The target is an integrase SAM-like N-terminal domain-containing protein from Streptomyces, possibly a single domain of the full protein. Its site centres on helical surface around Ala64–Tyr70 and Ser133–Arg143, with the Gly61–Ser63 loop and an arginine-rich C-terminal stretch alongside. All structures and binding effects described here are computed, not measured.

Target sequence: MTFDVVESAMEVSRDLAALSVPLVGELVAMDDPWEPYRLIDPAREAVEGARAFLQDLQGAGRSAATARSYGMDMLRWFRFLWAVDVPWDRASRIEARDFSRWLQVAGQPRRPHWRRPGEAGRWAAGGKPYAPSVRAHSETVLRSFYDFHRDIGSGPVLNPFPLDRSRRGRRAHAHRNPAHRPAPLRRL

Starting design, a 67-residue minibinder with four helices: SQEEDDRIFRRFEQLLAEFGFAPNPAGLFDMDDDELDAFEAAALEAARDDPALRKFIQEEVDFVRAQ

Modelled complex:
């Protein structure tokens, strides 16, 4: 009578706020126009699923700056997956939900401030949580990543990051205060 | 190169901040359709002599619109 409760409690009790996600892996700039950026795992091996996606972006004519932007979103996701020990091609909506929850409670890594002696010159936790728009950007990139792999038969059948009801996707504006109104840019 | 991409990111973040939004690539997700159109037009004009930045702006705006 206790077995289901123990398993459920352990899965439900996984404390994402206490989850340690090491800053391992790296998005490396390559001197290669066909592969401007490569995602490297903690063993310094290319993450082949990410490589395929980034090469598809390049083949579609997307800029290197876009590949870098998407690569950084993917690095954040892969760091999470390495910490929870789930292969990217077996990730499900459970992992995507847990990732979104983790982003809401985890502080962004902060670079040492040159005048902050308490940090001892190391990267510090305790930065602000990721904003909803940052989470939306990451989820959108990751949805494209998994759509690509589903379309070529190399990813999970169900995309872990489904398109939600963002047809009303401009709703992020509904609660923004007027101080965020656009200002005209001046001519140089 | 990485230096060029860093320059593009920094300039894009400056444009977002000048437009009154969070200075990070996700700031576009905070805009409604009218704000996004206004930002694109203003940012492309500001980047009129910077083809790499113009391409990045167009790609990021198109990415947001596709959602």
């Amino acid at each position: 009578m206790t077995f289901d409760v123990v398993e459920s409690a352990m899965e439900v009790s996984r404390d994402l706020a206490a989850l340690s996600v090491p800053l391992v892996g790296e998005l490396v700039a390559m001197d290669d126009p066909w592969e401007p950026y490569r995602l490297i795992d903690p063993a310094r091996e290319a993450v082949e699923g990410a490589r395929a996606f980034l090469q598809d972006l390049q083949g579609a004519g997307r800029s290197a700056a876009t590949a870098r932007s998407y690569g950084m979103d993917m690095l954040r996701w892969f760091r999470f997956l390495w910490a929870v020990d789930v292969p990217w091609d077996r990730a499900s909506r459970i992992e995507a939900r847990d990732f979104s929850r983790w982003l809401q409670v985890a502080g962004q890594p902060r670079r040492p401030h040159w005048r902050r002696p308490g940090e001892a010159g190391r990267w510090a936790a305790g930065g602000k949580p990721y904003a909803p728009s940052v989470r939306a950007h990451s989820e959108t990139v990751l949805r494209s990543f998994y759509d690509f792999h589903r379309d070529i038969g190399s990813g999970p059948v169900l995309n872990p990051f489904p398109l939600d009801r963002s047809r009303r996707g401009r709703r992020a504006h509904a609660h923004r205060n007027p101080a965020h109104r656009p200002a005209p840019l001046r001519r140089l | 190169s990485q230096e060029e991409d860093d320059r593009i990111f920094r300039r894009f973040e400056q444009l977002l901040a000048e437009f009154g939004f969070a200075p990070n690539p996700a700031g576009l997700f905070d805009m409604d359709d009218d704000e996004l159109d206004a930002f694109e037009a203003a940012a492309l004009e500001a980047a009129r002599d910077d083809p790499a930045l113009r391409k990045f702006i167009q790609e990021e705006v198109d990415f947001v619109r596709a959602q």

Each mutant is made from, and compared with, the best design so far, called the incumbent. Mutations always refer to the binder.

## Mutant 1: A22S

With A22S, predicted binding is stronger. Position 22 lies in a binder loop, where neither alanine nor serine keeps a steady contact with the target, so contacts do not explain the gain. The mutant becomes the incumbent.

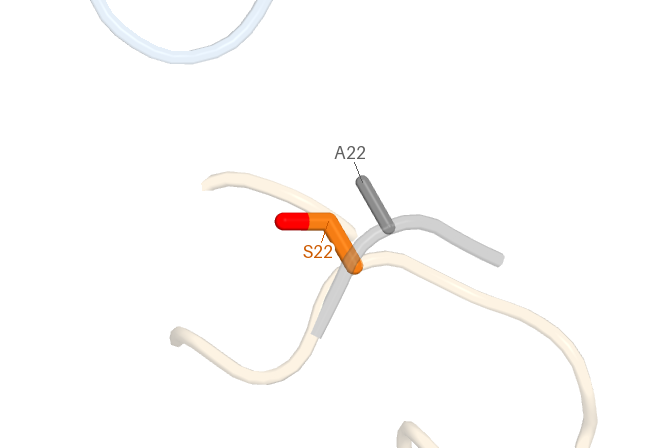
A22S, with no target residue near enough to draw; close-ups show the old side chain in gray, the new in orange and target residues in blue. These views use one predicted model apiece and draw its polar contacts as dashes; the text goes by what most predictions agree on, which may be fewer bonds.

## Mutant 2: D5I/M31I/E35H/K55R

D5I/M31I/E35H/K55R is expected to hurt badly, and the complex cannot be modelled reliably. In the incumbent, Asp5 of helix 1 hydrogen-bonds to target Tyr37 and rests against Ala64 and Ala65. Binder Glu35 lies against target Pro182, binder Lys55 engages the target's Gly61 backbone and Ser63, and loop residue Met31 has no lasting partner. Isoleucine cannot make the aspartate's hydrogen bond, but no single mutation can be blamed. The incumbent stays.

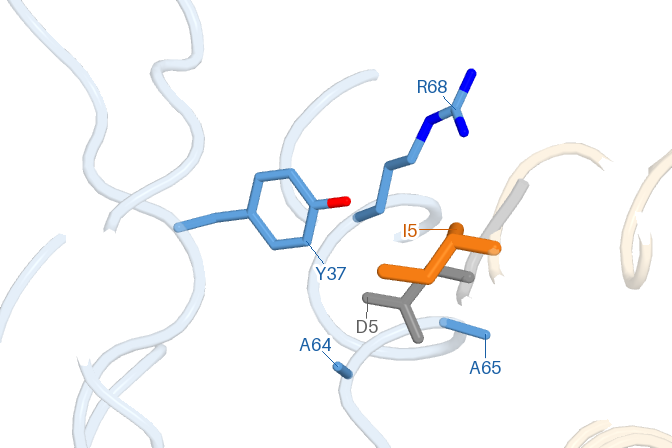
D5I beside target Tyr37, Ala64, Ala65 and Arg68.

## Mutant 3: D30H/K55N/F56Y/F63W

Predicted binding is much weaker for D30H/K55N/F56Y/F63W, whose placement on the target is uncertain. Binder Asp30 normally hydrogen-bonds to target Ser133. In helix 4, Lys55 meets the target's Gly61–Ser63 loop, Phe56 covers Ala65 and Thr66, and Phe63 fits against Tyr70, His137, Thr140 and Val141. The larger aromatics may crowd these surfaces, though the effects cannot be separated. None of the mutations is kept.

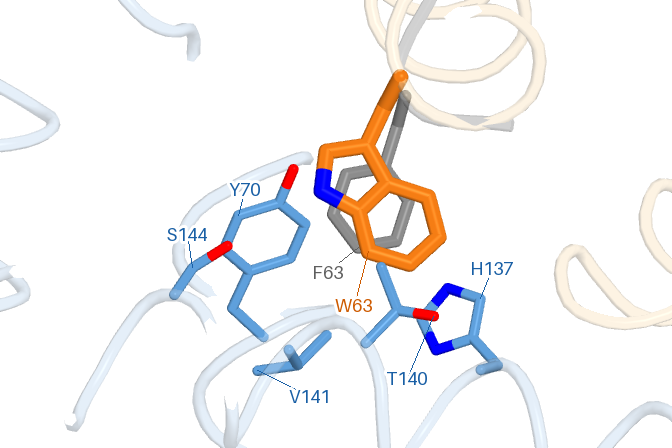
F63W laid onto the earlier pose, with target Tyr70, His137, Thr140, Val141 and Ser144.

## Mutant 4: E60Y

E60Y sharply reduces predicted binding. In the incumbent, Glu60 of helix 4 only grazes target Thr66, Ser69, Tyr70 and His137. Tyrosine yields no dependable model of the complex, perhaps because its rigid ring does not fit among those residues. The incumbent is retained.

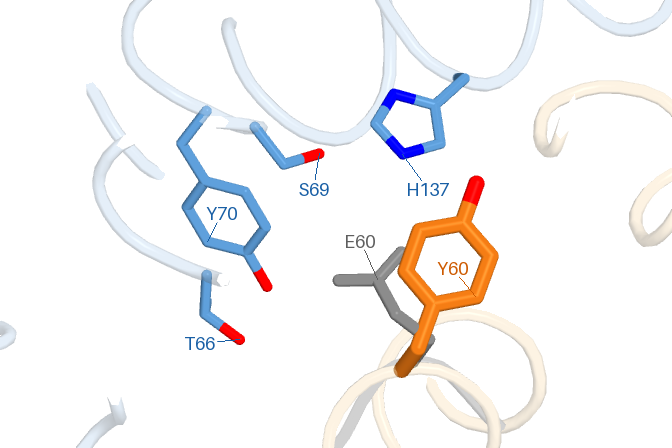
E60Y laid onto the earlier pose, with target Thr66, Ser69, Tyr70 and His137.

## Mutant 5: L15E

For L15E, predicted binding is far weaker. Neither side chain at this helix 1 position holds a contact with the target, yet the binder shifts on the site. Leucine may support the binder's own hydrophobic packing, which a charge would disturb. The mutation is dropped.

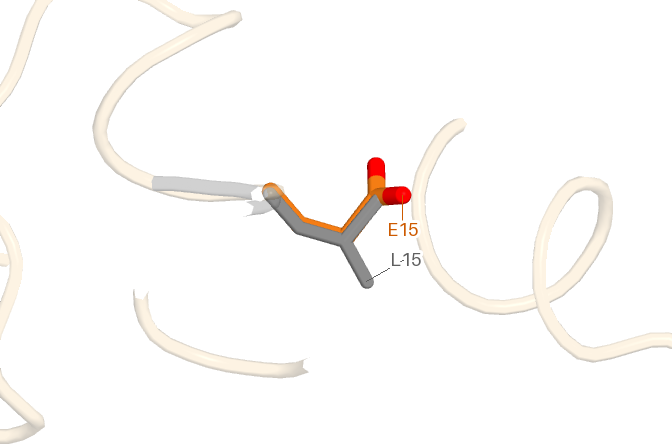
L15E with the old binder laid onto the new pose, and no target residue near enough to draw.

## Mutant 6: F56G

F56G is expected to hurt considerably. The ring of binder Phe56 covers target Ala65 and Thr66, and without it no trustworthy binding position emerges. Glycine removes that nonpolar surface and probably also loosens helix 4. Phe56 stays.

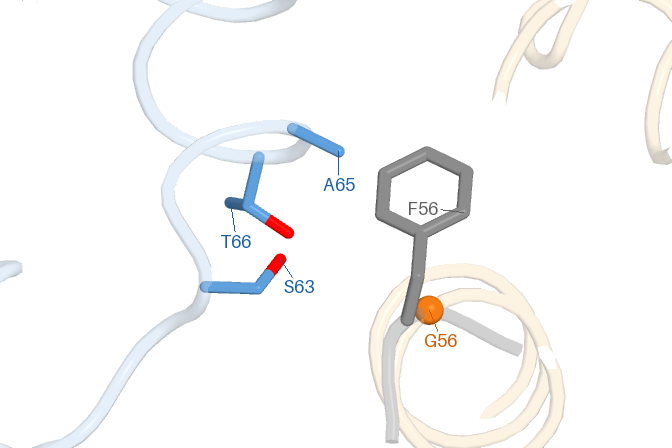
F56G near target Ser63, Ala65 and Thr66.

## Mutant 7: E59R

Predicted binding is greatly reduced by E59R. Glu59, in helix 4, lies against target Arg62 and Ser63 and hydrogen-bonds to Thr66 and to both the backbone and side chain of Ser63. With arginine, the binder's position is unresolved. The likely cause is that a hydrogen-bond acceptor becomes a longer donor, with a positive charge next to Arg62. The incumbent keeps Glu59.

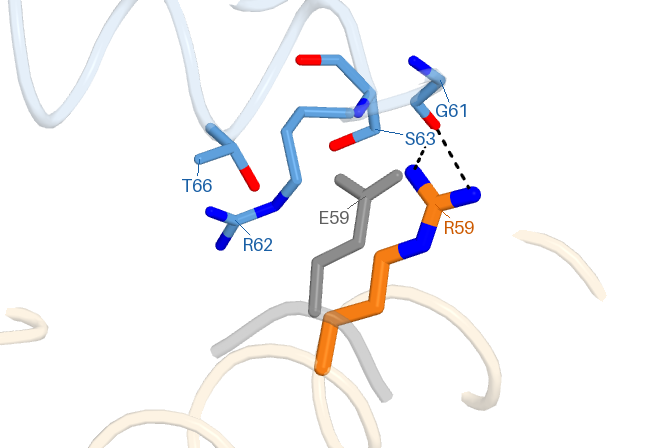
E59R among target Gly61, Arg62, Ser63 and Thr66.

## Mutant 8: E60Q

E60Q improves predicted binding. Where the binder's glutamate merely brushes the site, glutamine forms a hydrogen bond to target Thr66. The amide is about the same size, is uncharged, and can donate as well as accept. Read alongside E60Y, this suggests room for a flexible polar side chain but not a bulky ring. This mutant is the new incumbent.

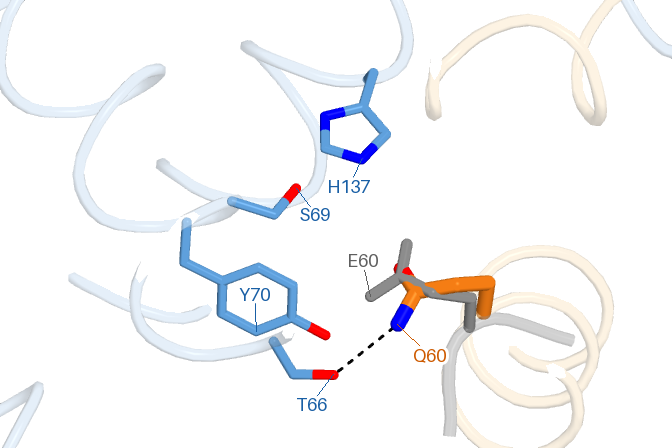
E60Q with target Thr66, Ser69, Tyr70 and His137.

## Mutant 9: F63Y

With F63Y, predicted binding is much weaker and no convincing complex is found. The incumbent's Phe63 sits against target Tyr70, Thr140 and Val141. Tyrosine adds only a hydroxyl, so this patch may lack either the space or a polar partner for it. The mutation is not carried forward.

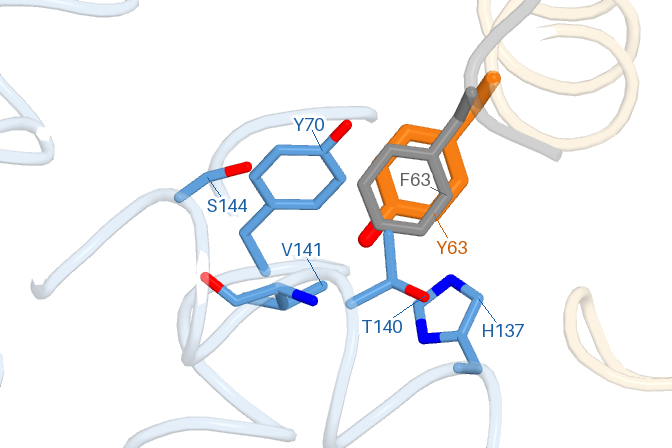
F63Y against target Tyr70, His137, Thr140, Val141 and Ser144.

## Mutant 10: D6Y

D6Y is expected to hurt substantially. Asp6, in helix 1, forms a salt bridge with target Arg68, whereas tyrosine finds no steady partner. Losing the charge pair with nothing in return plausibly accounts for the drop. Asp6 remains.

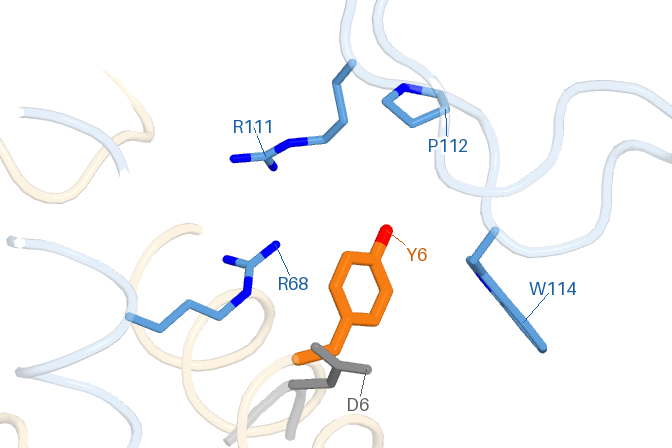
D6Y with target Arg68, Arg111, Pro112 and Trp114.

## Mutant 11: G27A

G27A is expected to help. Neither residue makes a persistent target contact, so the benefit may be indirect. Alanine favors helices more than glycine does and could steady helix 2, whose Ala26, Phe29 and Asp30 face the target. The mutant takes over as incumbent.

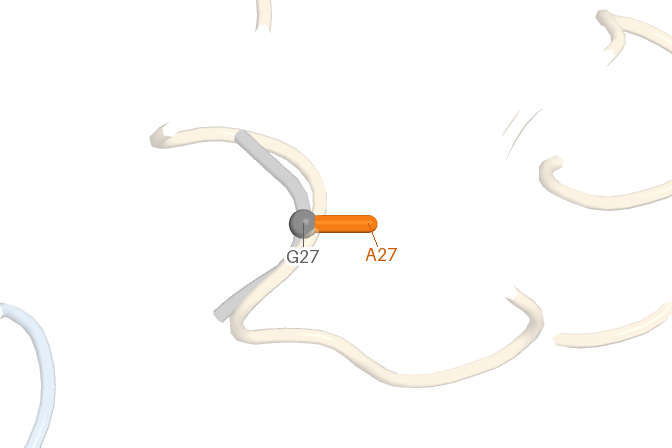
G27A, with no target residue near enough to draw.

## Mutant 12: F63G

Predicted binding falls steeply with F63G. The phenylalanine's packing against target Tyr70, His137, Thr140 and Val141 shrinks to a faint touch on Thr140. Binder Phe19 gains contact with target Leu188, but this does not compensate. Together with F63Y, the result suggests a patch that needs filling with a closely fitting nonpolar ring. The incumbent stands.

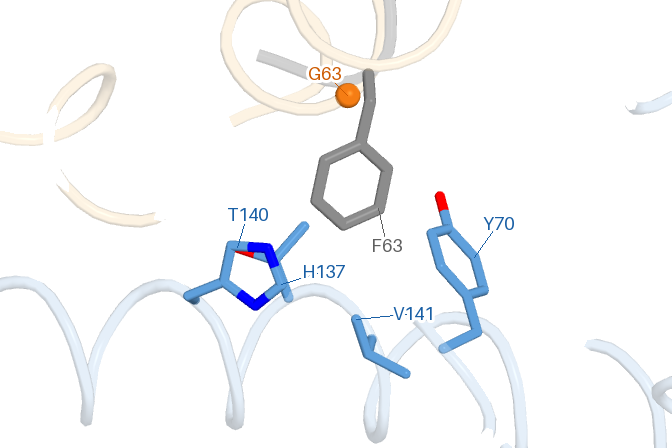
F63G facing target Tyr70, His137, Thr140 and Val141.

## Mutant 13: L28I/F29Y/A46L/E59P

L28I/F29Y/A46L/E59P makes predicted binding far weaker and leaves the binding mode in doubt. In the incumbent, Leu28 has no stable target contact, while Phe29 lies across target Ser133, Ala136, His137 and Thr140. Binder Ala46, in helix 3, meets target Leu188, and Glu59 bonds to target Ser63 and Thr66. Proline cannot supply the glutamate's hydrogen bonds and may kink helix 4, though any of the mutations could contribute. The set is discarded.

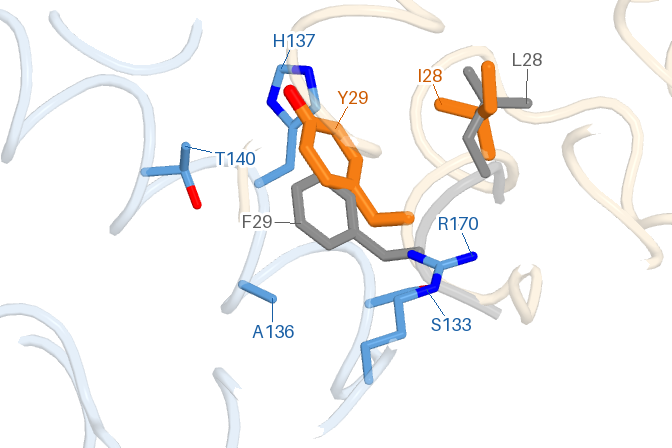
F29Y and L28I laid onto the earlier pose, with target Ser133, Ala136, His137, Thr140 and Arg170.

## Mutant 14: F29T

For F29T, predicted binding is strongly reduced. Threonine only skims target Ser133, Ala136 and His137 and loses the phenylalanine's contact with Thr140. A short, branched side chain probably cannot reach from binder helix 2 to cover this face of the target helix. Phe29 is kept.

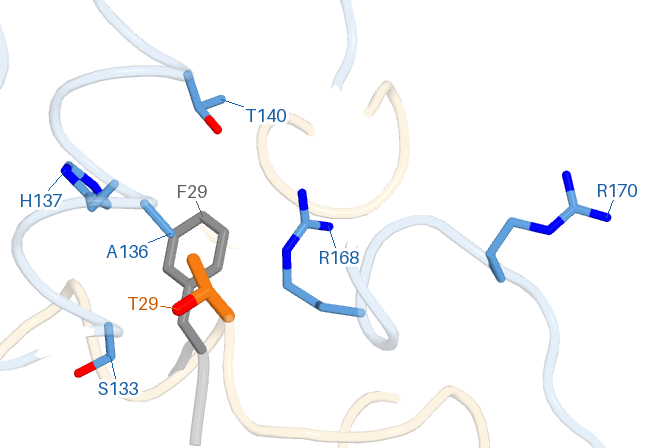
F29T with target Ser133, Ala136, His137, Thr140, Arg168 and Arg170.

## Mutant 15: A17I/N24E/K55Q/V64A

Predicted binding is stronger with A17I/N24E/K55Q/V64A. Position 17 in helix 1 stays clear of the target, and loop position 24 still just grazes target Val134. Gln55 preserves the lysine's hydrogen bond to the target's Gly61 backbone and its packing on Ser63.

In helix 4, Val64 only brushes target Arg170, whereas Ala64 hydrogen-bonds through its backbone to Arg171, as does binder Met31 in this mutant. The smaller side chain might give that arginine room, but no mutation is tested alone, so the credit belongs to the set. All four enter the incumbent.

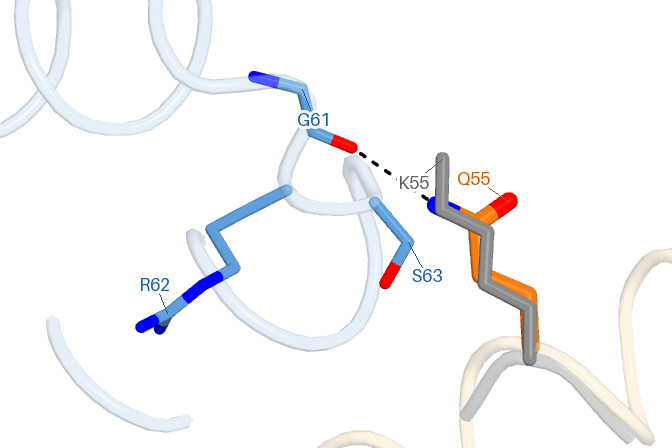
K55Q beside target Gly61, Arg62 and Ser63.

## Mutant 16: D34R

D34R leaves predicted binding essentially unchanged. Asp34, in helix 3, makes only glancing contact with target Arg181, and arginine makes none that persists. The backbone hydrogen bond from binder Met31 to target Arg171 also disappears. Tolerance of a charge reversal suggests that position 34 is peripheral. The incumbent is not replaced.

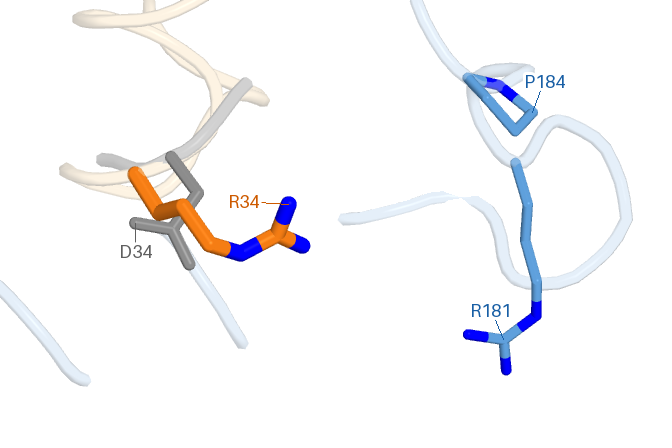
D34R near target Arg181 and Pro184.

## The resulting design

The best design overall is mutant 15, which carries A17I/A22S/N24E/G27A/K55Q/E60Q/V64A. Its predicted binding is far stronger than that of the starting design, and its interface is modelled with confidence.

Final sequence: SQEEDDRIFRRFEQLLIEFGFSPEPAALFDMDDDELDAFEAAALEAARDDPALRQFIQEQVDFARAQ

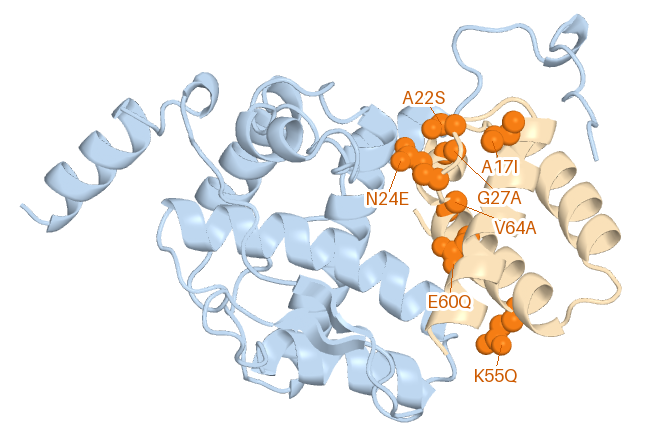
The final complex, with the target in pale blue, the binder in pale orange and side chains that differ from the start as orange spheres.

## What the target favors

The predictions favor phenylalanine at three binder positions: 29 over target Ser133, Ala136, His137 and Thr140; 56 over Ala65 and Thr66; and 63 against Tyr70, His137, Thr140 and Val141. Around these rings they favor matched polar groups, with Asp6 pairing with target Arg68, Glu59 bonding to Ser63 and Thr66, and Gln60 bonding to Thr66. Lysine and glutamine at binder position 55 both reach the target's Gly61 backbone.

Other modelled contacts are not tested individually. Binder Asp5 bonds to target Tyr37, Asp30 to Ser133 and Gln67 to Arg143, while binder Ile8 and Phe9 cover target Ala65. Target Arg171 is held by the binder's Asp33 and the backbones of Leu28, Met31 and Ala64. Away from the interface, Ser22 and Ala27 are preferred.

The predictions argue against shrinking the three central phenylalanines, adding a hydroxyl at 63, putting tyrosine at 6 or 60, reversing the charge at 59, or replacing Leu15 with an acid, even though that leucine has no steady contact with the target.